# Engineering an antibody Fv against an RNA recognition motif

The target is an RNA recognition motif (RRM) from *Candidatus* Kentron sp. SD. The binding site covers part of its β-sheet and the neighboring loops.

Target sequence: MKKLRVTGFPPIVSKDEIIRVFGNYGTIKEVKKAFGAGIAYVYMTYDYQASKAVKELNGTKILLINFPSFKSSGGTFYFFLYTPSRTME

Starting Fv: VH: EVQLVESGGGLIQPGGSLRLSCSASEFTFSDAYMTWVRQAPGKGLEWVSIISKEGLTVYADSVKGRFSISRDDSRNTLYLQMNSLRAEDTAVYYCARLEYDDEGGYFTNTIVIWGQGTMVTVSS VL: QSALTQPPSASGSPGQSVTISCTGTRSNIGDSDYLSWYQQHPGKAPKLIISEVSKRPSGVPARFSGSKSGNRASLTVSGLQTEDEADYYCSSIDESRDTMVFGTGTKVTVL

Backbone model:
């Protein structure tokens, strides 16, 4: 199991929307999201899936219109992903 | 014992502006996630706004575009700038701290420390 | 607006149990683990008594307990005491909007 620290997203981006995005890269065990802080931890079951997510998502431009909680305006943001170098998991 | 003290409330006419301050002590303010909650006389609690330790802000729909939350970590102080005040903004305003530990990835998203409140009255 | 619904009042005699409901939607209660309860005595600031549906912070008496089923949460005060006379508010995060919401409040009277 691999923990990703995810930042850069507007706080209005929901936990379900984060699950949907990271689910494209593998199996998600859990997402913990801080209310109003633009910070989440995504726990992926397999390390190689987390590494793929980092490689493909980190610093990439994301369109807000692709999110159900947004209607139009054309907003964008970037996910910034960090894998903690040591965990007790 | 007293960790959050609000000030700056008072009587103001509709359309006016006030700035509330909240002085923090007994904890590391720069690591804290802070919020404002208000309570109209005889009514329930209503969330107003939140600011992260990095300065990200979210507002309730009822105050968007009129209220601005900010912080000064060097002074251990949280602010709420209230513009275009309406009668409906009459309330006790509470400064409050959320329970967040982002290094451990632990977020309860609950308010663990409340101030005693400052009264804002918007009346002609 | 998107307030969680609570009964306006509840009452019981000393030693009895009182249960307060908090009803919302799937997005703010059903799918959320961030439900909390606050106690407020007259003229005082609120105080956290339950976090994460059922967890008691240190110093909160064991007679306070919380639970959730579907879109409805409950706070139970067993062994009711006179100091439990207060207003009680539930609160949660609306997972679809990422906003904090409070319940309408319940005044508990000890008879």

Every structure and binding outcome here is computed, and none is measured. Antibody residues are marked HC (heavy chain) or LC (light chain) and numbered sequentially along each chain. Residues without a chain label belong to the target.

In the starting complex, target F35 lies among HC W47, HC I50, LC I93 and LC M100. HC F107 rests against K32, K33, A34 and Y41, while HC D102 forms a salt bridge with R5. Each design is built on and compared with the best so far, called the reference.

## CDR-H2 and CDR-L3 at the rim

The model suggests that HC L56->N leaves affinity lower than before. The leucine contacts target P11, a nonpolar ring that a polar amide probably suits less well. The variant cannot be placed reliably on the target, so its contacts are unknown. The starting Fv remains the reference.

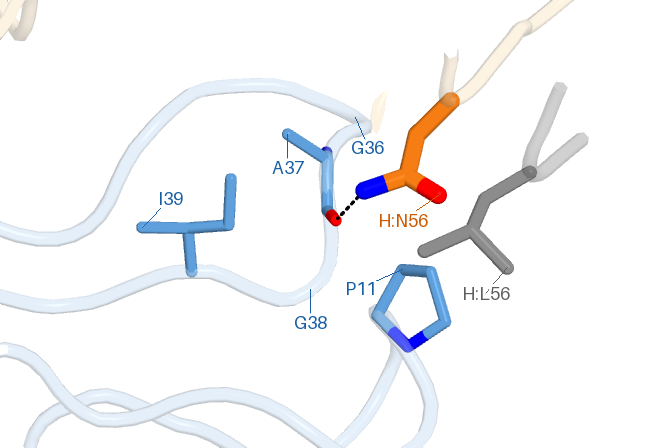
HC L56->N near target P11 and G36 to I39, with the old side chain gray, the new one orange and target residues blue. Throughout, dashed lines are the polar contacts of just the one model drawn; only those that persist from model to model count as bonds in the text.

Per the model, binding after LC S96->N moves upward. Serine only grazes target S14, whereas the longer asparagine rests against it. Nearby, LC E95 gains contact with K15, including a hydrogen bond between backbones. These gains apparently outweigh a lost contact between HC S52 and A37 and the approach of LC D33 to the like-charged E30. This design becomes the reference.

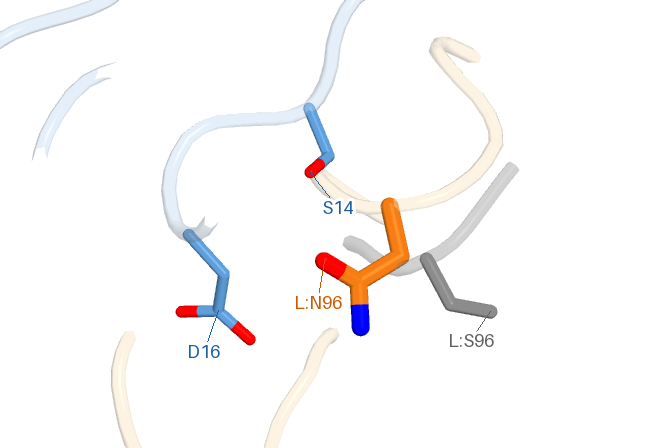
LC S96->N beside target S14 and D16.

## Heavy-chain loops around target A34 to A37

If HC N109->Q is applied, binding is predicted to go up. Glutamine keeps the contact with target F35 and the hydrogen bond to its backbone, and also reaches A34. The extra methylene plausibly improves the fit while preserving the amide chemistry. Elsewhere, HC G104 gains a backbone hydrogen bond to Y43, and LC E95 loses its backbone bond to K15. The edit is carried forward.

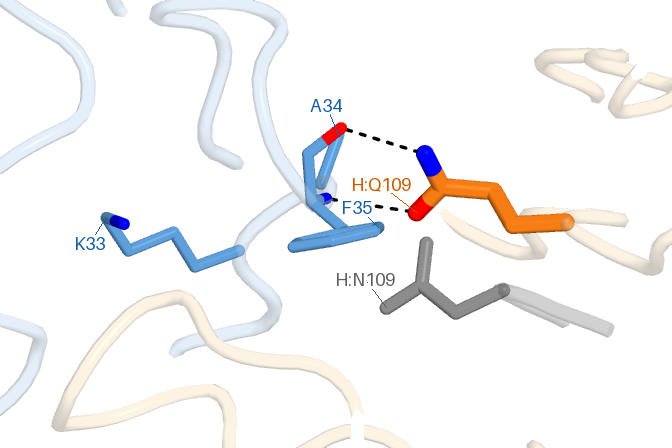
HC N109->Q with target K33, A34 and F35.

The model suggests that HC L56->N, repeated on this reference, lowers affinity. Leucine here touches both P11 and A37, but asparagine retains only P11. The same result in two backgrounds points to a preference for a hydrophobic side chain, and leucine stays.

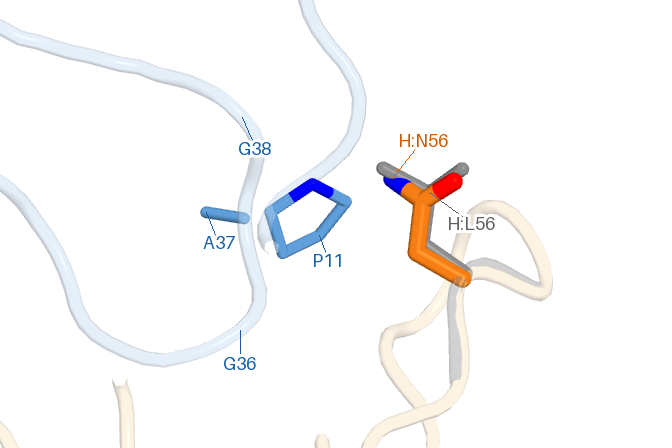
HC L56->N with target P11, G36, A37 and G38.

Predicted binding after HC T57->I moves neither up nor down to any clear degree. Neither side chain makes a lasting target contact, which probably explains why added hydrophobicity achieves little. The reference is unchanged.

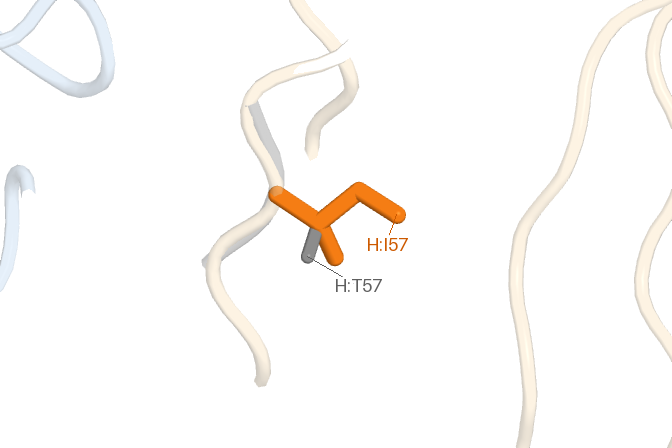
HC T57->I, with no target residue close enough to be drawn.

## CDR-L3 facing target K15 and F35

If LC E95->W + LC M100->F is applied, binding is expected to fall sharply. In the reference, the glutamate forms a salt bridge with K15 and the methionine lies against F35. Tryptophan removes the charge, and a rigid phenylalanine may crowd F35. With no dependable structure for this complex, and neither edit tested alone, the cause stays uncertain. Both are dropped.

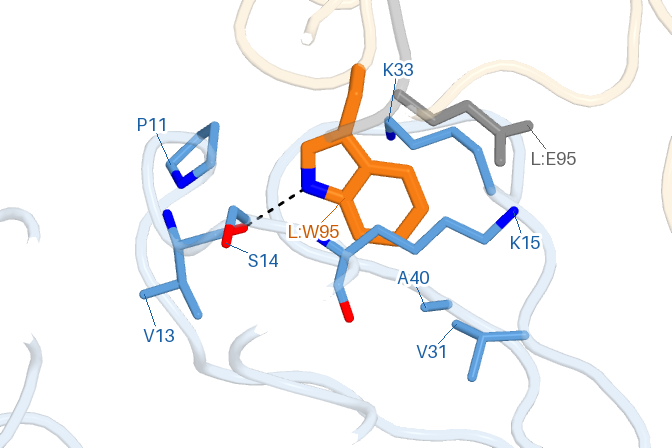
LC E95->W near target S14, K15, V31 and K33.

## The heavy chain along target K32 to Y41

The model suggests that HC S52->R leaves affinity far lower. The small serine just brushes G36. Arginine reaches A37, but HC Y33 loses that residue and HC V58 loses P11. The long side chain seems to shift the antibody on the target, and new light-chain salt bridges do not compensate. Serine is retained.

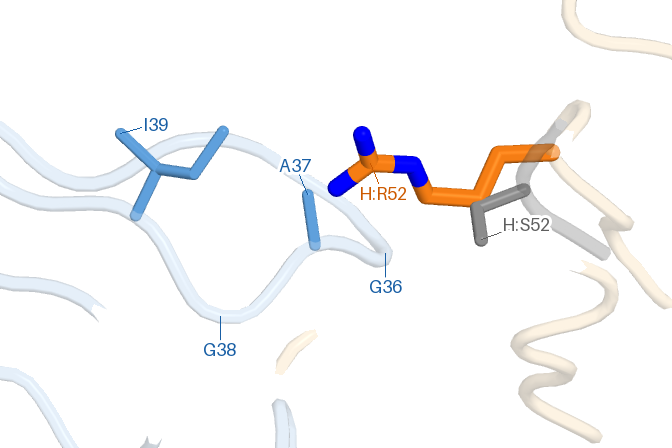
HC S52->R beside target G36 to I39.

Per the model, binding after HC L98->N + HC F107->Q moves downward. The leucine touches F35, and the phenylalanine spans K32, K33, A34, I39 and Y41. Neither polar replacement holds a steady contact, and HC D102 also loses its hydrogen bond to Y41. Lost hydrophobic packing is the likely cause, although the share of each edit is unknown. The reference stands.

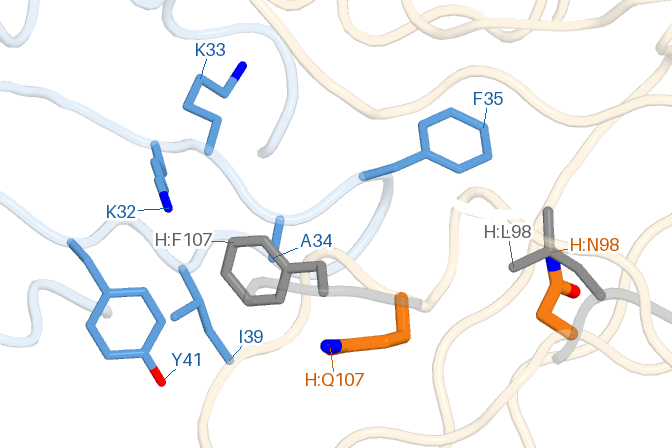
HC L98->N + HC F107->Q with target K32 to F35, I39 and Y41.

If HC I50->F is applied, predicted binding goes down. Isoleucine contacts F35, and phenylalanine adds G36. However, HC Y33 loses A37 and LC N96 loses K15, suggesting that the ring gains its local contact at the expense of the wider fit. Isoleucine stays.

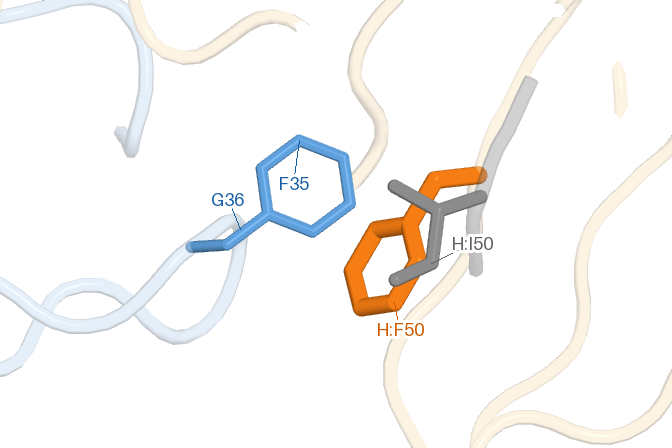
HC I50->F against target F35 and G36.

## The surface around target P11 and I12

The model suggests that HC V58->L + LC T99->E raises affinity. Valine touches only P11, whereas leucine extends across P11, I12, F35 and G36. LC position 99 merely skims F35 before and after. The broader nonpolar contact is an attractive explanation, but LC E95 also gains a salt bridge with K32, and the edits are not tested separately. Both enter the reference.

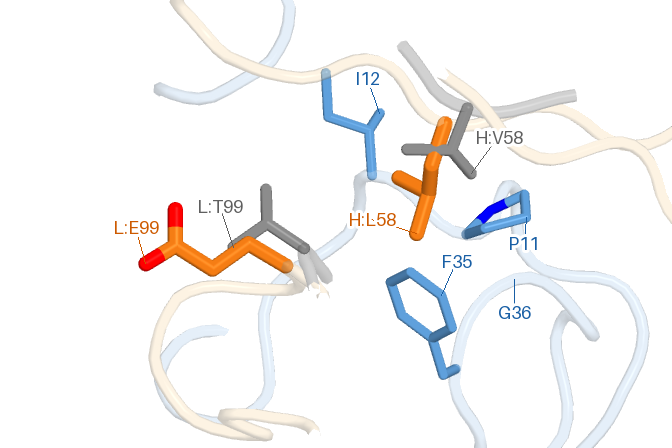
HC V58->L + LC T99->E with target P11, I12, F35 and G36.

## The base of CDR-H3 and CDR-H1

Per the model, binding after HC I111->R moves steeply downward. The isoleucine has no persistent target contact and the variant has no reliable pose, so contacts do not explain the result. One possibility is that the charge disturbs packing that supports CDR-H3. The edit is discarded.

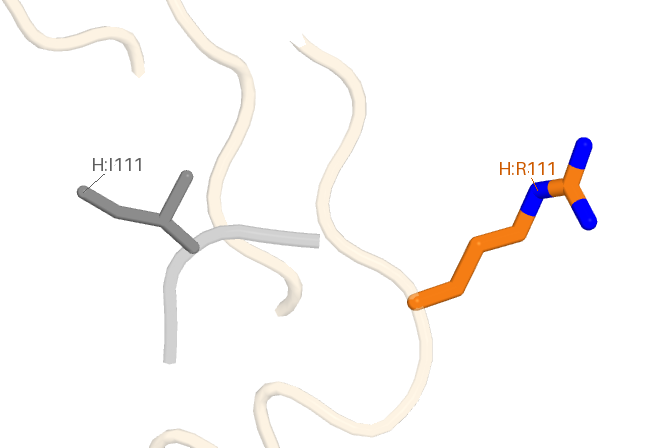
HC I111->R laid onto the reference pose, with no target residue near enough to be drawn.

If HC Y33->F + HC L98->F is applied, binding is predicted to rise. HC position 33 keeps its contact with A37 without the hydroxyl. HC L98 no longer holds F35 in this reference, and the larger phenylalanine restores that contact. This may drive the gain, though the pair cannot be separated. Both edits are kept, despite lost contacts from HC G104 to Y43 and from HC F107 to I39.

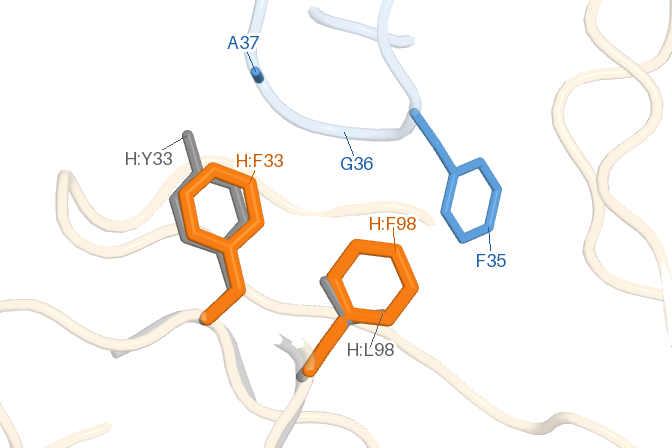
HC Y33->F + HC L98->F around target F35, G36 and A37.

## The target's G36 loop and adjoining strands

The model suggests that HC S52->W leaves affinity much lower. Tryptophan contacts G36 and A37 where serine only grazes G36, but HC F33 loses A37 and HC L58 loses P11 and G36. Arginine and tryptophan differ chemically yet disrupt similar contacts, so size is the likely problem. The reference keeps serine.

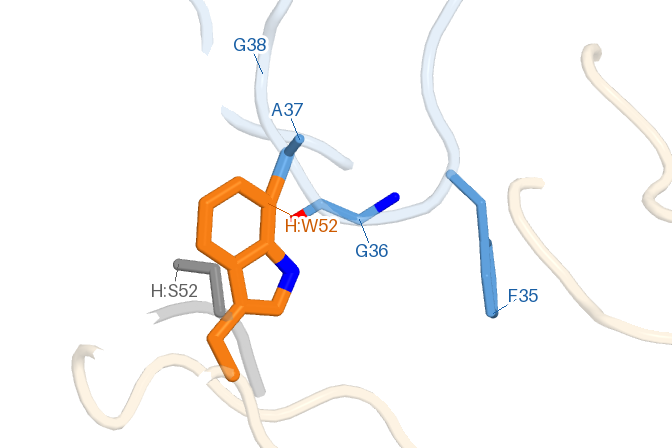
HC S52->W beside target F35 to G38.

Computed binding after HC F107->L + LC D98->G moves downward. Leucine keeps A34 but gives up K32, K33 and Y41, and glycine cannot form the aspartate's salt bridge with K33. The bridge from HC D102 to R5 also disappears. Either edit could account for the decline, and neither is kept.

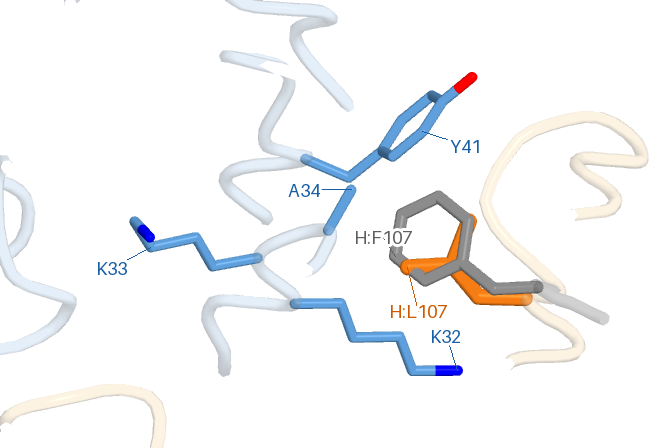
HC F107->L with target K32, K33, A34 and Y41.

If HC L58->Y + HC Y100->M is applied, binding is expected to drop greatly. Tyrosine at HC position 58 keeps P11, F35 and G36 but loses I12, while methionine at HC position 100 keeps A34 but loses A37. HC Q109 also loses its packing against F35. These modest changes only partly explain so large a fall. The reference is retained.

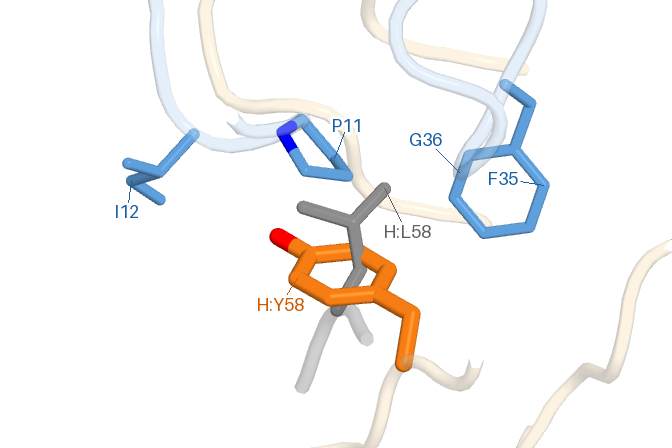
HC L58->Y with target P11, I12, F35 and G36.

## The complete interface

The best design is HC Y33->F + HC V58->L + HC L98->F + HC N109->Q + LC S96->N + LC T99->E. It is predicted to bind far better than the starting Fv, and its interface is modelled with confidence.

Final Fv: VH: EVQLVESGGGLIQPGGSLRLSCSASEFTFSDAFMTWVRQAPGKGLEWVSIISKEGLTLYADSVKGRFSISRDDSRNTLYLQMNSLRAEDTAVYYCARFEYDDEGGYFTQTIVIWGQGTMVTVSS VL: QSALTQPPSASGSPGQSVTISCTGTRSNIGDSDYLSWYQQHPGKAPKLIISEVSKRPSGVPARFSGSKSGNRASLTVSGLQTEDEADYYCSSIDENRDEMVFGTGTKVTVL

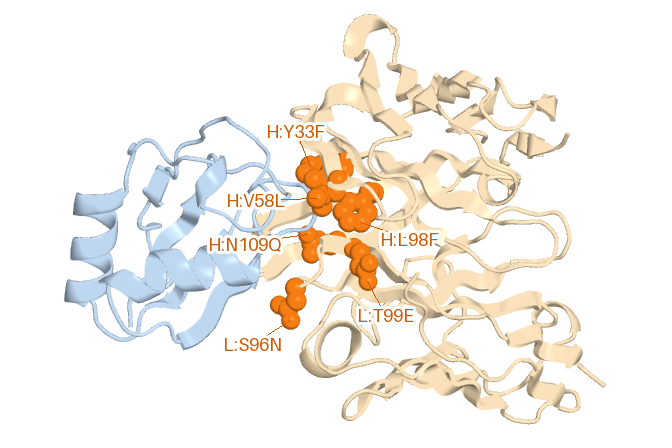
The whole final complex, with the target pale blue, the antibody pale orange and side chains that differ from the start as orange spheres.

The predictions favor a hydrophobic pocket around target F35, built from HC W47, HC I50, HC L58, HC F98, LC I93 and LC M100, with the amide of HC Q109 bonding to the F35 backbone. Beside it, leucines at HC positions 56 and 58 cover P11. Aromatic rings at HC positions 33, 100 and 107 cover A37, A34 and the strand surface around Y41.

At the rim, the favored designs pair acidic side chains with the target's basic ones: HC D102 with R5, LC E95 with K15 and LC D98 with K33. Asparagine is preferred to serine at LC position 96, although its contact with S14 does not persist in the final complex.

The predictions argue against bulk at HC position 52, phenylalanine at HC 50, asparagine at HC 56 and arginine at HC 111. With less certainty, because the evidence comes from paired edits, they also discourage removing the CDR-H3 aromatics or the CDR-L3 salt bridges. A larger side chain tends to be favored where it extends a contact while leaving the surrounding fit largely intact.